# Binding a mixed acidic and hydrophobic surface on a bacterial carrier domain

A surface that mixes carboxylates with exposed hydrophobic side chains poses a chemical problem. Covering the hydrophobic groups is favorable, but covering a carboxylate strips away its water, a cost that a suitable polar partner must repay. Our target, a bacterial carrier domain-containing protein, presents such a surface to a helical minibinder of 93 residues.

Target sequence: MAITETQIQETMFKLLQKIAPGSSPETLGKDDDVRETLGIDSYDFLNFMIGLNEEFGVETPETDYGKLITLNDIVQYISTHAQQ

Starting binder: SEEQAEIFREINLFTFRFLQANRDTLTPEEGRSLRAKFNTVADDRQAFLDAGEDTAIYREGMRDALELLGAIEEVAPDEDGPAIERFKRLARQ

The two are predicted to dock like this:
């Protein structure tokens, strides 16, 4: 069954809440900078990307991290790469 | 160079794995200090890339990386010795 953008977003919010307790990632707009808006550092972001790999099987080379700024950037990346 | 950017990345990934594996054995102060040094090296890598791979920024970043590696070695002197020595060698070139 194909993974929907809504399912990706819900999983992202669960991971972000676990990594940054007390954050409200569900308030993110699609074009909001995730790291800046939630106040997460480089350590937390790496932890988040590892969590996405565990959930969706998407290995994200660190050279692509610079492209993954907004909520929508990450959703689109996962959507594209999780389907192969 | 891409090789220099890779050295930053490998040291950060090594540090991340160390922090995850030792989260129950490190003191809160040790964990915070190592995490802060991790973030410094990660920021140095981004600054290096943003500046067009400037040599002076690279040297500053490698000094910070050596400080991070030394701090890991200090809290866990018998762990990952060969990997730490490899990274120190790469950072000094």
């Amino acid at each position: 069954m194909a993974i929907t953008e809504t399912q990706i977003q819900e999983t992202m919010f669960k991971l972000l809440q676990k990594i940054a307790p007390g954050s409200s990632p569900e308030t993110l707009g699609k074009d909001d900078d995730v790291r800046e808006t939630l106040g997460i550092d480089s350590y937390d972001f790496l932890n988040f990307m590892i969590g996405l790999n565990e959930e969706f099987g998407v290995e994200t080379p660190e050279t692509d991290y610079g492209k993954l700024i907004t909520l929508n950037d990450i959703v689109q990346y996962i959507s594209t790469h999780a389907q192969q | 160079s891409e090789e220099q950017a890779e050295i930053f990345r490998e040291i950060n990934l090594f540090t991340f794995r160390f922090l995850q594996a030792n989260r129950d054995t490190l003191t809160p102060e040790e964990g915070r200090s190592l995490r802060a040094k991790f973030n410094t090296v990660a920021d140095d890598r981004q600054a290096f890339l943003d500046a067009g791979e400037d040599t002076a920024i690279y040297r500053e970043g490698m000094r910070d990386a050596l400080e991070l590696l030394g701090a890991i070695e200090e809290v866990a002197p018998d762990e990952d010795g060969p990997a730490i020595e490899r990274f120190k060698r790469l950072a000094r070139q």

All structures and binding outcomes here are in silico predictions, not measurements.

The target site comprises the loop residue D41, a helical stretch bearing S42, Y43, D44, L46, N47 and I50, and another bearing E62, T63, Y65 and G66. The starting binder meets it with R9, F16 and L19 from helix 1, and R35, F38, N39 and R45 from helix 2. Each trial makes one or more replacements in the incumbent, the best design so far, and is judged against it. Replacements always refer to the binder.

## 1. F16->D and Q20->A

With F16->D and Q20->A, both in helix 1, predicted affinity for the target decreases. In the incumbent, binder F16 rests against target Y43, L46, N47 and I50, while binder Q20 only grazes target Y43 and N47. The variant cannot be placed reliably, so its contacts are unknown. A carboxylate is probably a poor substitute for a phenyl ring on this largely hydrophobic patch, although the effects of the two replacements cannot be separated.

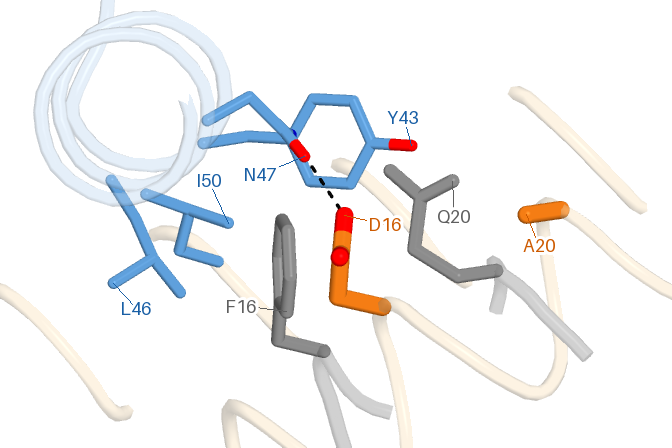
F16->D and Q20->A near target Y43, L46, N47 and I50, with old side chains in gray, new ones in orange and target residues in blue. These views use one predicted model apiece and draw its polar contacts as dashes; the discussion ignores those that don't recur across predictions.

## 2. R45->Y

Variant R45->Y is predicted to be strongly affinity-lowering. Binder R45, in helix 2, lies against target E62, and the tyrosine variant has no dependable docking arrangement. Losing a positive charge beside a glutamate is one possible cost, but the trouble may instead be the fit of a rigid ring tipped with a hydroxyl.

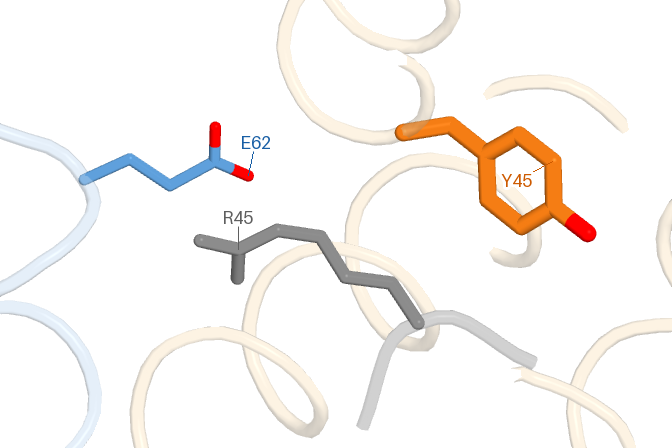
R45->Y beside target E62, with the variant laid onto the earlier design's pose.

## 3. N39->H

For N39->H, the computed call is far worse. Binder N39, in helix 2, sits against target D41 and hydrogen bonds to it, as well as to the backbone of target S42 and Y43. With histidine, the binding mode is uncertain. Backbone groups have little freedom to adjust, so the bulkier imidazole plausibly misses a geometry that the small amide satisfies.

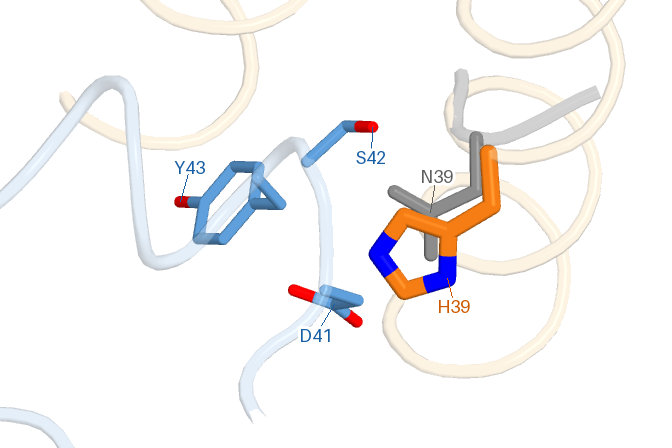
N39->H near target D41, S42 and Y43, with the variant overlaid on the earlier pose.

## 4. N39->K

The N39->K variant's predicted affinity falls sharply. Lysine might seem a natural partner for target D41, yet no trustworthy complex emerges. It is longer than asparagine and can only donate hydrogen bonds, whereas an amide also accepts them. Together with the histidine result, this suggests that size and hydrogen bond geometry matter more here than charge.

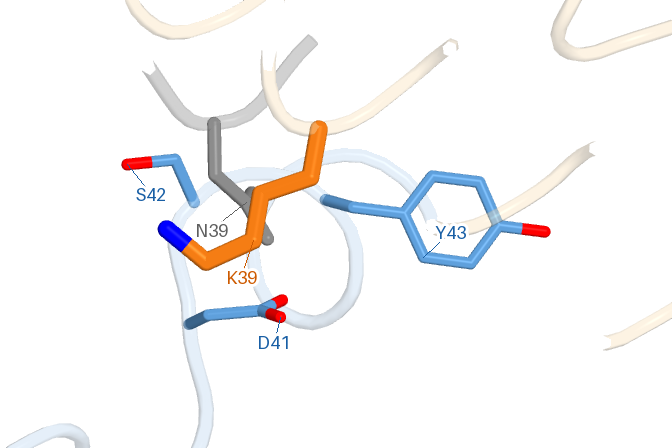
N39->K with target D41, S42 and Y43.

## 5. R9->Y and R35->E

The combination of R9->Y and R35->E is modelled as strongly affinity-lowering. In the incumbent, binder R9 touches target E62, while binder R35 forms salt bridges with target D41 and D44 and leans on target Y43. The variant's placement is unresolved. Glutamate at position 35 would bring negative charge up to those aspartates, making repulsion a likely cause, though R9->Y may contribute.

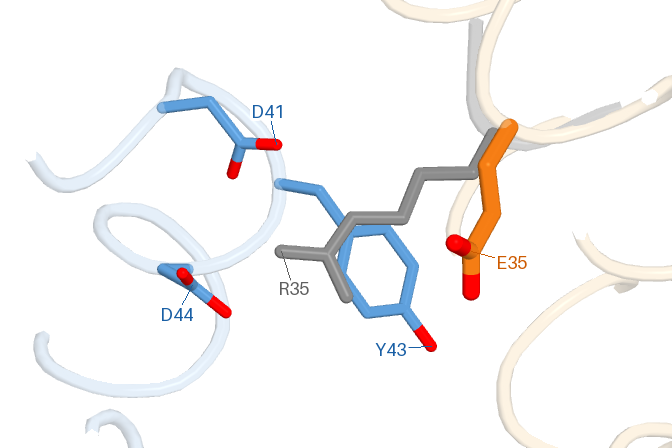
R35->E near target D41, Y43 and D44, with the variant laid onto the earlier pose.

## 6. N12->R

For N12->R, the predicted call is better. Binder N12, in helix 1, has no persistent contact with the target. Arginine reaches far enough to form a salt bridge with target E62 and lie against target L46. This chemistry suits a mixed surface, since arginine carries a charged tip on a hydrocarbon stem. The gain apparently outweighs the loss of the hydrogen bond between binder N39 and the backbone of target S42. The variant displaces the starting design as the incumbent.

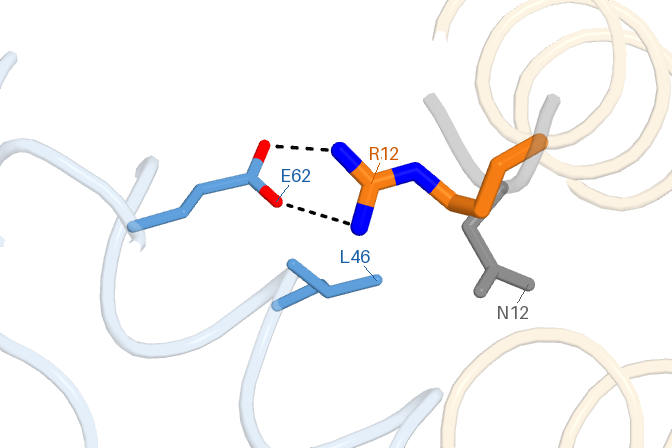
N12->R with target L46 and E62.

## 7. Q4->E and R45->F

With Q4->E and R45->F, predicted affinity increases greatly. Position 4, in helix 1, makes no lasting target contact before or after. Binder R45, which in this incumbent forms a salt bridge with target E62, gives way to a ring that packs against the same glutamate. Meanwhile binder R9 gains a salt bridge to E62 and binder R12 settles against it, while binder R12 and F38 both lose contact with target L46.

One reading is that the helix 1 arginines satisfy the glutamate's charge, leaving phenylalanine to cover its methylene groups. Neither replacement is tested alone, however, so the credit belongs to the pair. Both are carried forward.

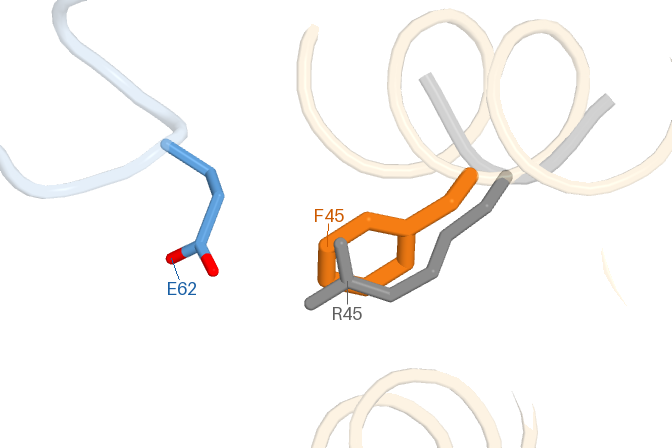
R45->F beside target E62.

## 8. F45->Y

Variant F45->Y is computed to be strongly affinity-lowering. Tyrosine still lies against target E62, but neighboring binder Q46 loses its hydrogen bond to that residue's backbone. The only chemical difference is a hydroxyl, which may crowd the site or be buried without a partner. Tyrosine has now fared poorly here against both arginine and phenylalanine, so lost charge alone is an unlikely explanation for trial 2.

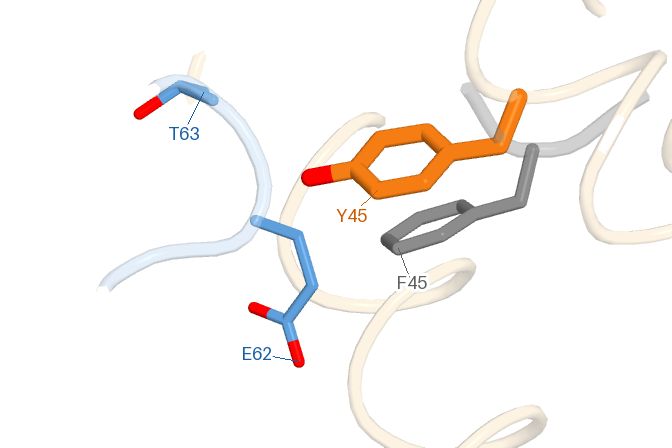
F45->Y with target E62 and T63.

## 9. Q46->Y and L49->R

For Q46->Y with L49->R, both in helix 2, the modelled call is far worse. Binder position 46 trades its hydrogen bond to the backbone of target E62 for contact with target Y65. Binder L49 covers target E62 and T63, whereas arginine touches only T63. The salt bridge from binder R9 to target E62 also disappears. A loosened hold around E62 probably explains the result, but neither replacement can be singled out.

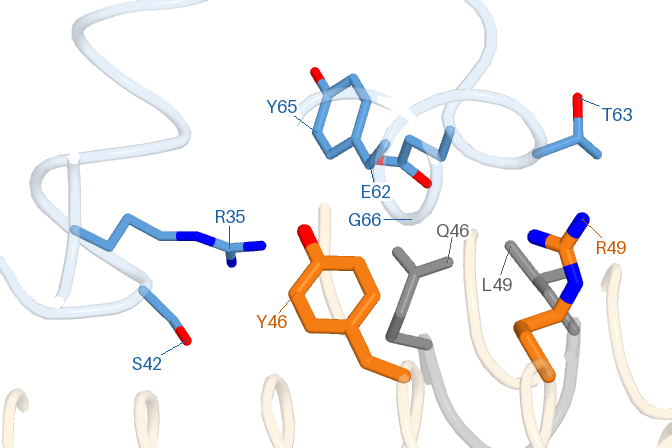
Q46->Y and L49->R with the target's R35, S42, E62, T63, Y65 and G66.

## 10. K88->R

The K88->R variant's predicted affinity is essentially maintained. Position 88 lies in binder helix 4, where neither side chain steadily engages the target. Exchanging one positive residue for another outside the interface would be expected to matter little. The incumbent keeps K88.

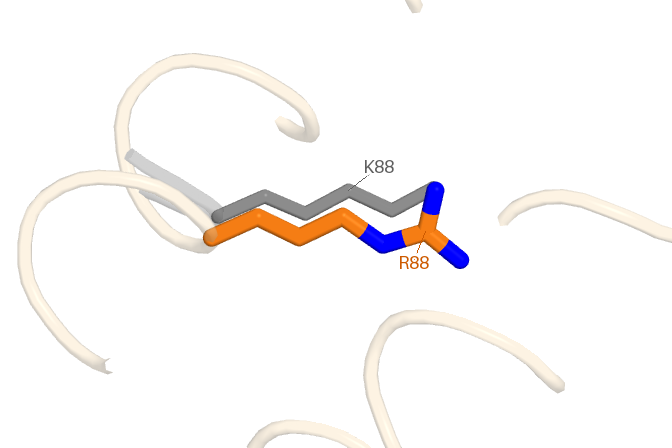
K88->R, with no target residue close enough to be drawn.

## 11. R35->H

Variant R35->H is predicted to lower affinity greatly. Histidine preserves the contact with target Y43 but loses the salt bridges to target D41 and D44. Being shorter than arginine and mostly uncharged at neutral pH, it is poorly equipped to compensate those carboxylates. Contact with the tyrosine alone appears insufficient.

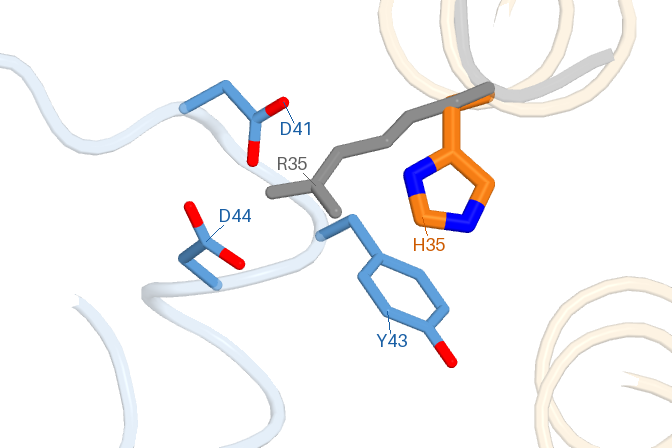
R35->H with target D41, Y43 and D44.

## 12. F38->Y

For F38->Y, the computed call is better. Both rings, projecting from binder helix 2, rest against target Y43, and no new hydrogen bond to the target appears, so the contacts do not explain the gain. Notice that the same added hydroxyl is costly at binder position 45: the effect of a conservative replacement depends on its surroundings. Y38 joins the incumbent.

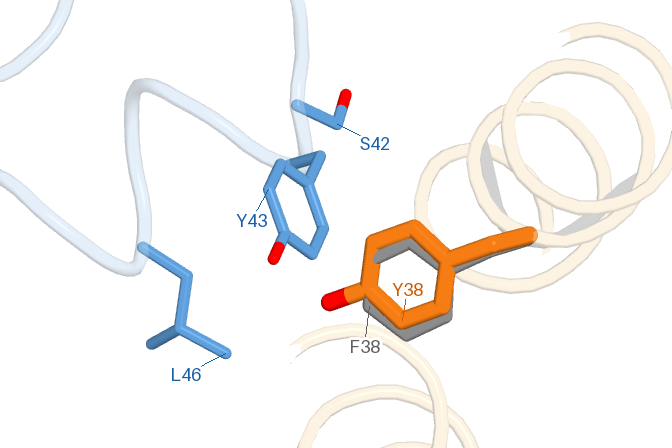
F38->Y with target S42, Y43 and L46.

## 13. R35->K

The R35->K variant's modelled affinity decreases. Lysine retains the salt bridge to target D41 and the contact with target Y43, but no longer pairs with target D44. Arginine's broad guanidinium group can probably span these aspartates in a way that a compact ammonium group cannot. The setback is smaller than with histidine, consistent with positive charge doing part of the job.

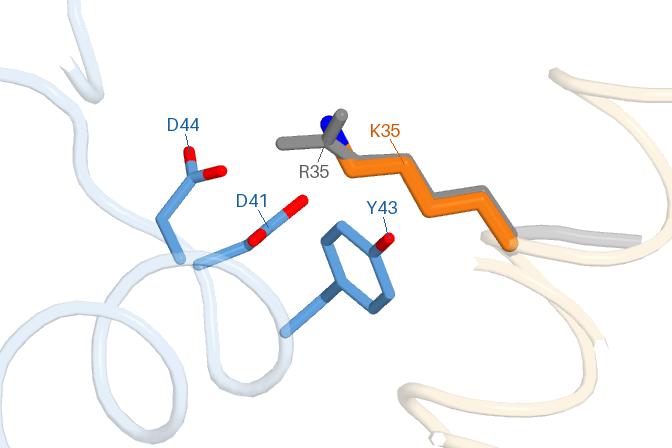
R35->K with target D41, Y43 and D44.

## 14. Y38->I

Variant Y38->I is modelled as strongly affinity-lowering. The incumbent's ring lies against target Y43, whereas the isoleucine variant cannot be positioned with confidence. Since both phenylalanine and tyrosine support this contact, the position seems to need the reach and flat face of an aromatic ring. A short, branched side chain offers neither, despite being hydrophobic.

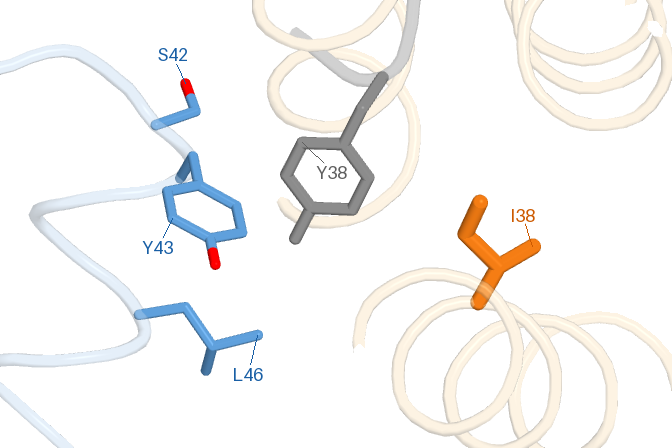
Y38->I near target S42, Y43 and L46, with the variant overlaid on the earlier pose.

## 15. F16->K

For F16->K, the predicted call is far worse. Lysine still touches target L46 and I50, but leaves target Y43 and N47 and hydrogen bonds to the backbone of target T60. The binder shifts. Its Q20 gives up target Y43 and a hydrogen bond to target N47 for contact with target I50, and its R9 loses the salt bridge to target E62.

Binder R23 gains a salt bridge to target E54, and binder Y38 meets target S42, but these additions apparently do not compensate. As trial 1 also suggests, this patch seems to favor a broad nonpolar ring over a charge of either sign.

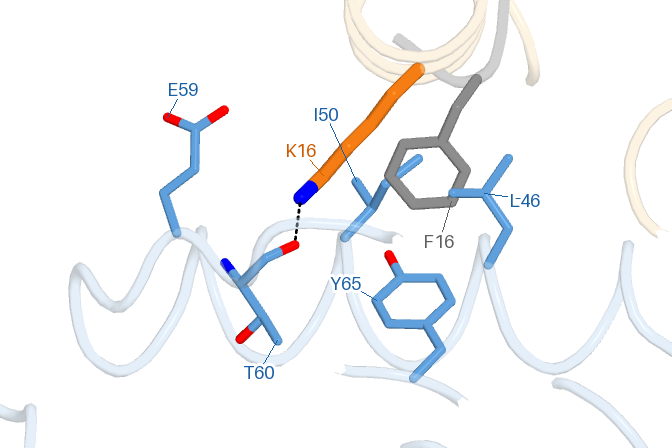
F16->K with target L46, I50, E59, T60 and Y65, with the old binder laid onto the new pose.

## 16. Q46->R

The Q46->R variant's predicted affinity drops steeply. Arginine keeps glutamine's hydrogen bond to the backbone of target E62 and adds contact with target Y65, so the contacts leave this loss unexplained. The incumbent retains Q46.

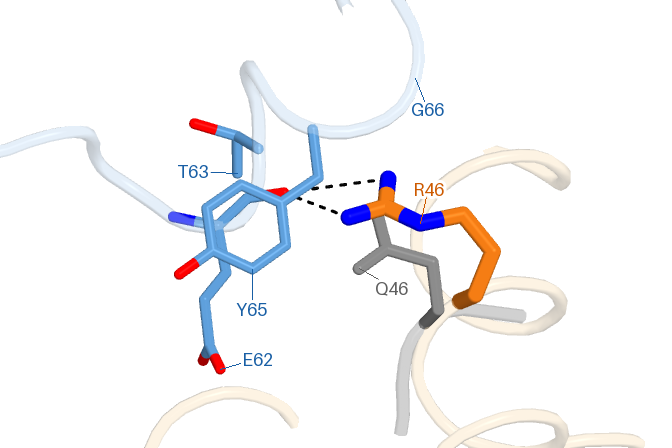
Q46->R with target E62, T63, Y65 and G66.

## The resulting design

The best design overall is the incumbent from trial 12, carrying Q4->E, N12->R, F38->Y and R45->F. It is predicted to bind far better than the starting design, and its interface is modelled with confidence.

Final binder: SEEEAEIFREIRLFTFRFLQANRDTLTPEEGRSLRAKYNTVADDFQAFLDAGEDTAIYREGMRDALELLGAIEEVAPDEDGPAIERFKRLARQ

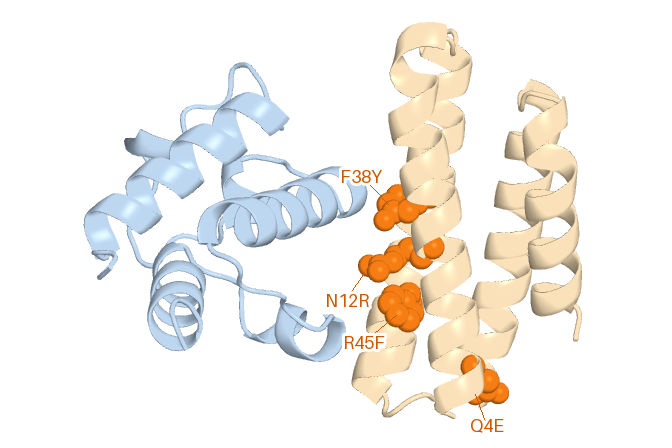
The whole final complex, with the target in pale blue, the binder in pale orange and side chains that differ from the start as orange spheres.

## What this target wants from a binder

On the patch formed by target Y43, L46 and I50, the predictions favor aromatic cover: phenylalanine at binder position 16 and a ring, preferably tyrosine, at 38. Binder L19 and Q20 also flank target Y43, with Q20 hydrogen bonding to target N47.

From target D41 to D44, they favor precisely shaped polar partners. Arginine at binder position 35 spans the aspartates, and asparagine at 39 hydrogen bonds to target D41 and the nearby backbone. Binder D43 hydrogen bonds to target S42, though its importance is untested.

Around target E62, they favor positive charge together with nonpolar cover. Binder R9 and R12 supply salt bridges, F45 and L49 supply packing, and Q46 holds the backbone.

The predictions argue against charge at binder position 16, histidine, lysine or an acid at 35, isoleucine at 38, histidine or lysine at 39, tyrosine at 45 and larger side chains at 46. Even on this acidic surface, they favor added positive charge only where its reach and shape fit the site.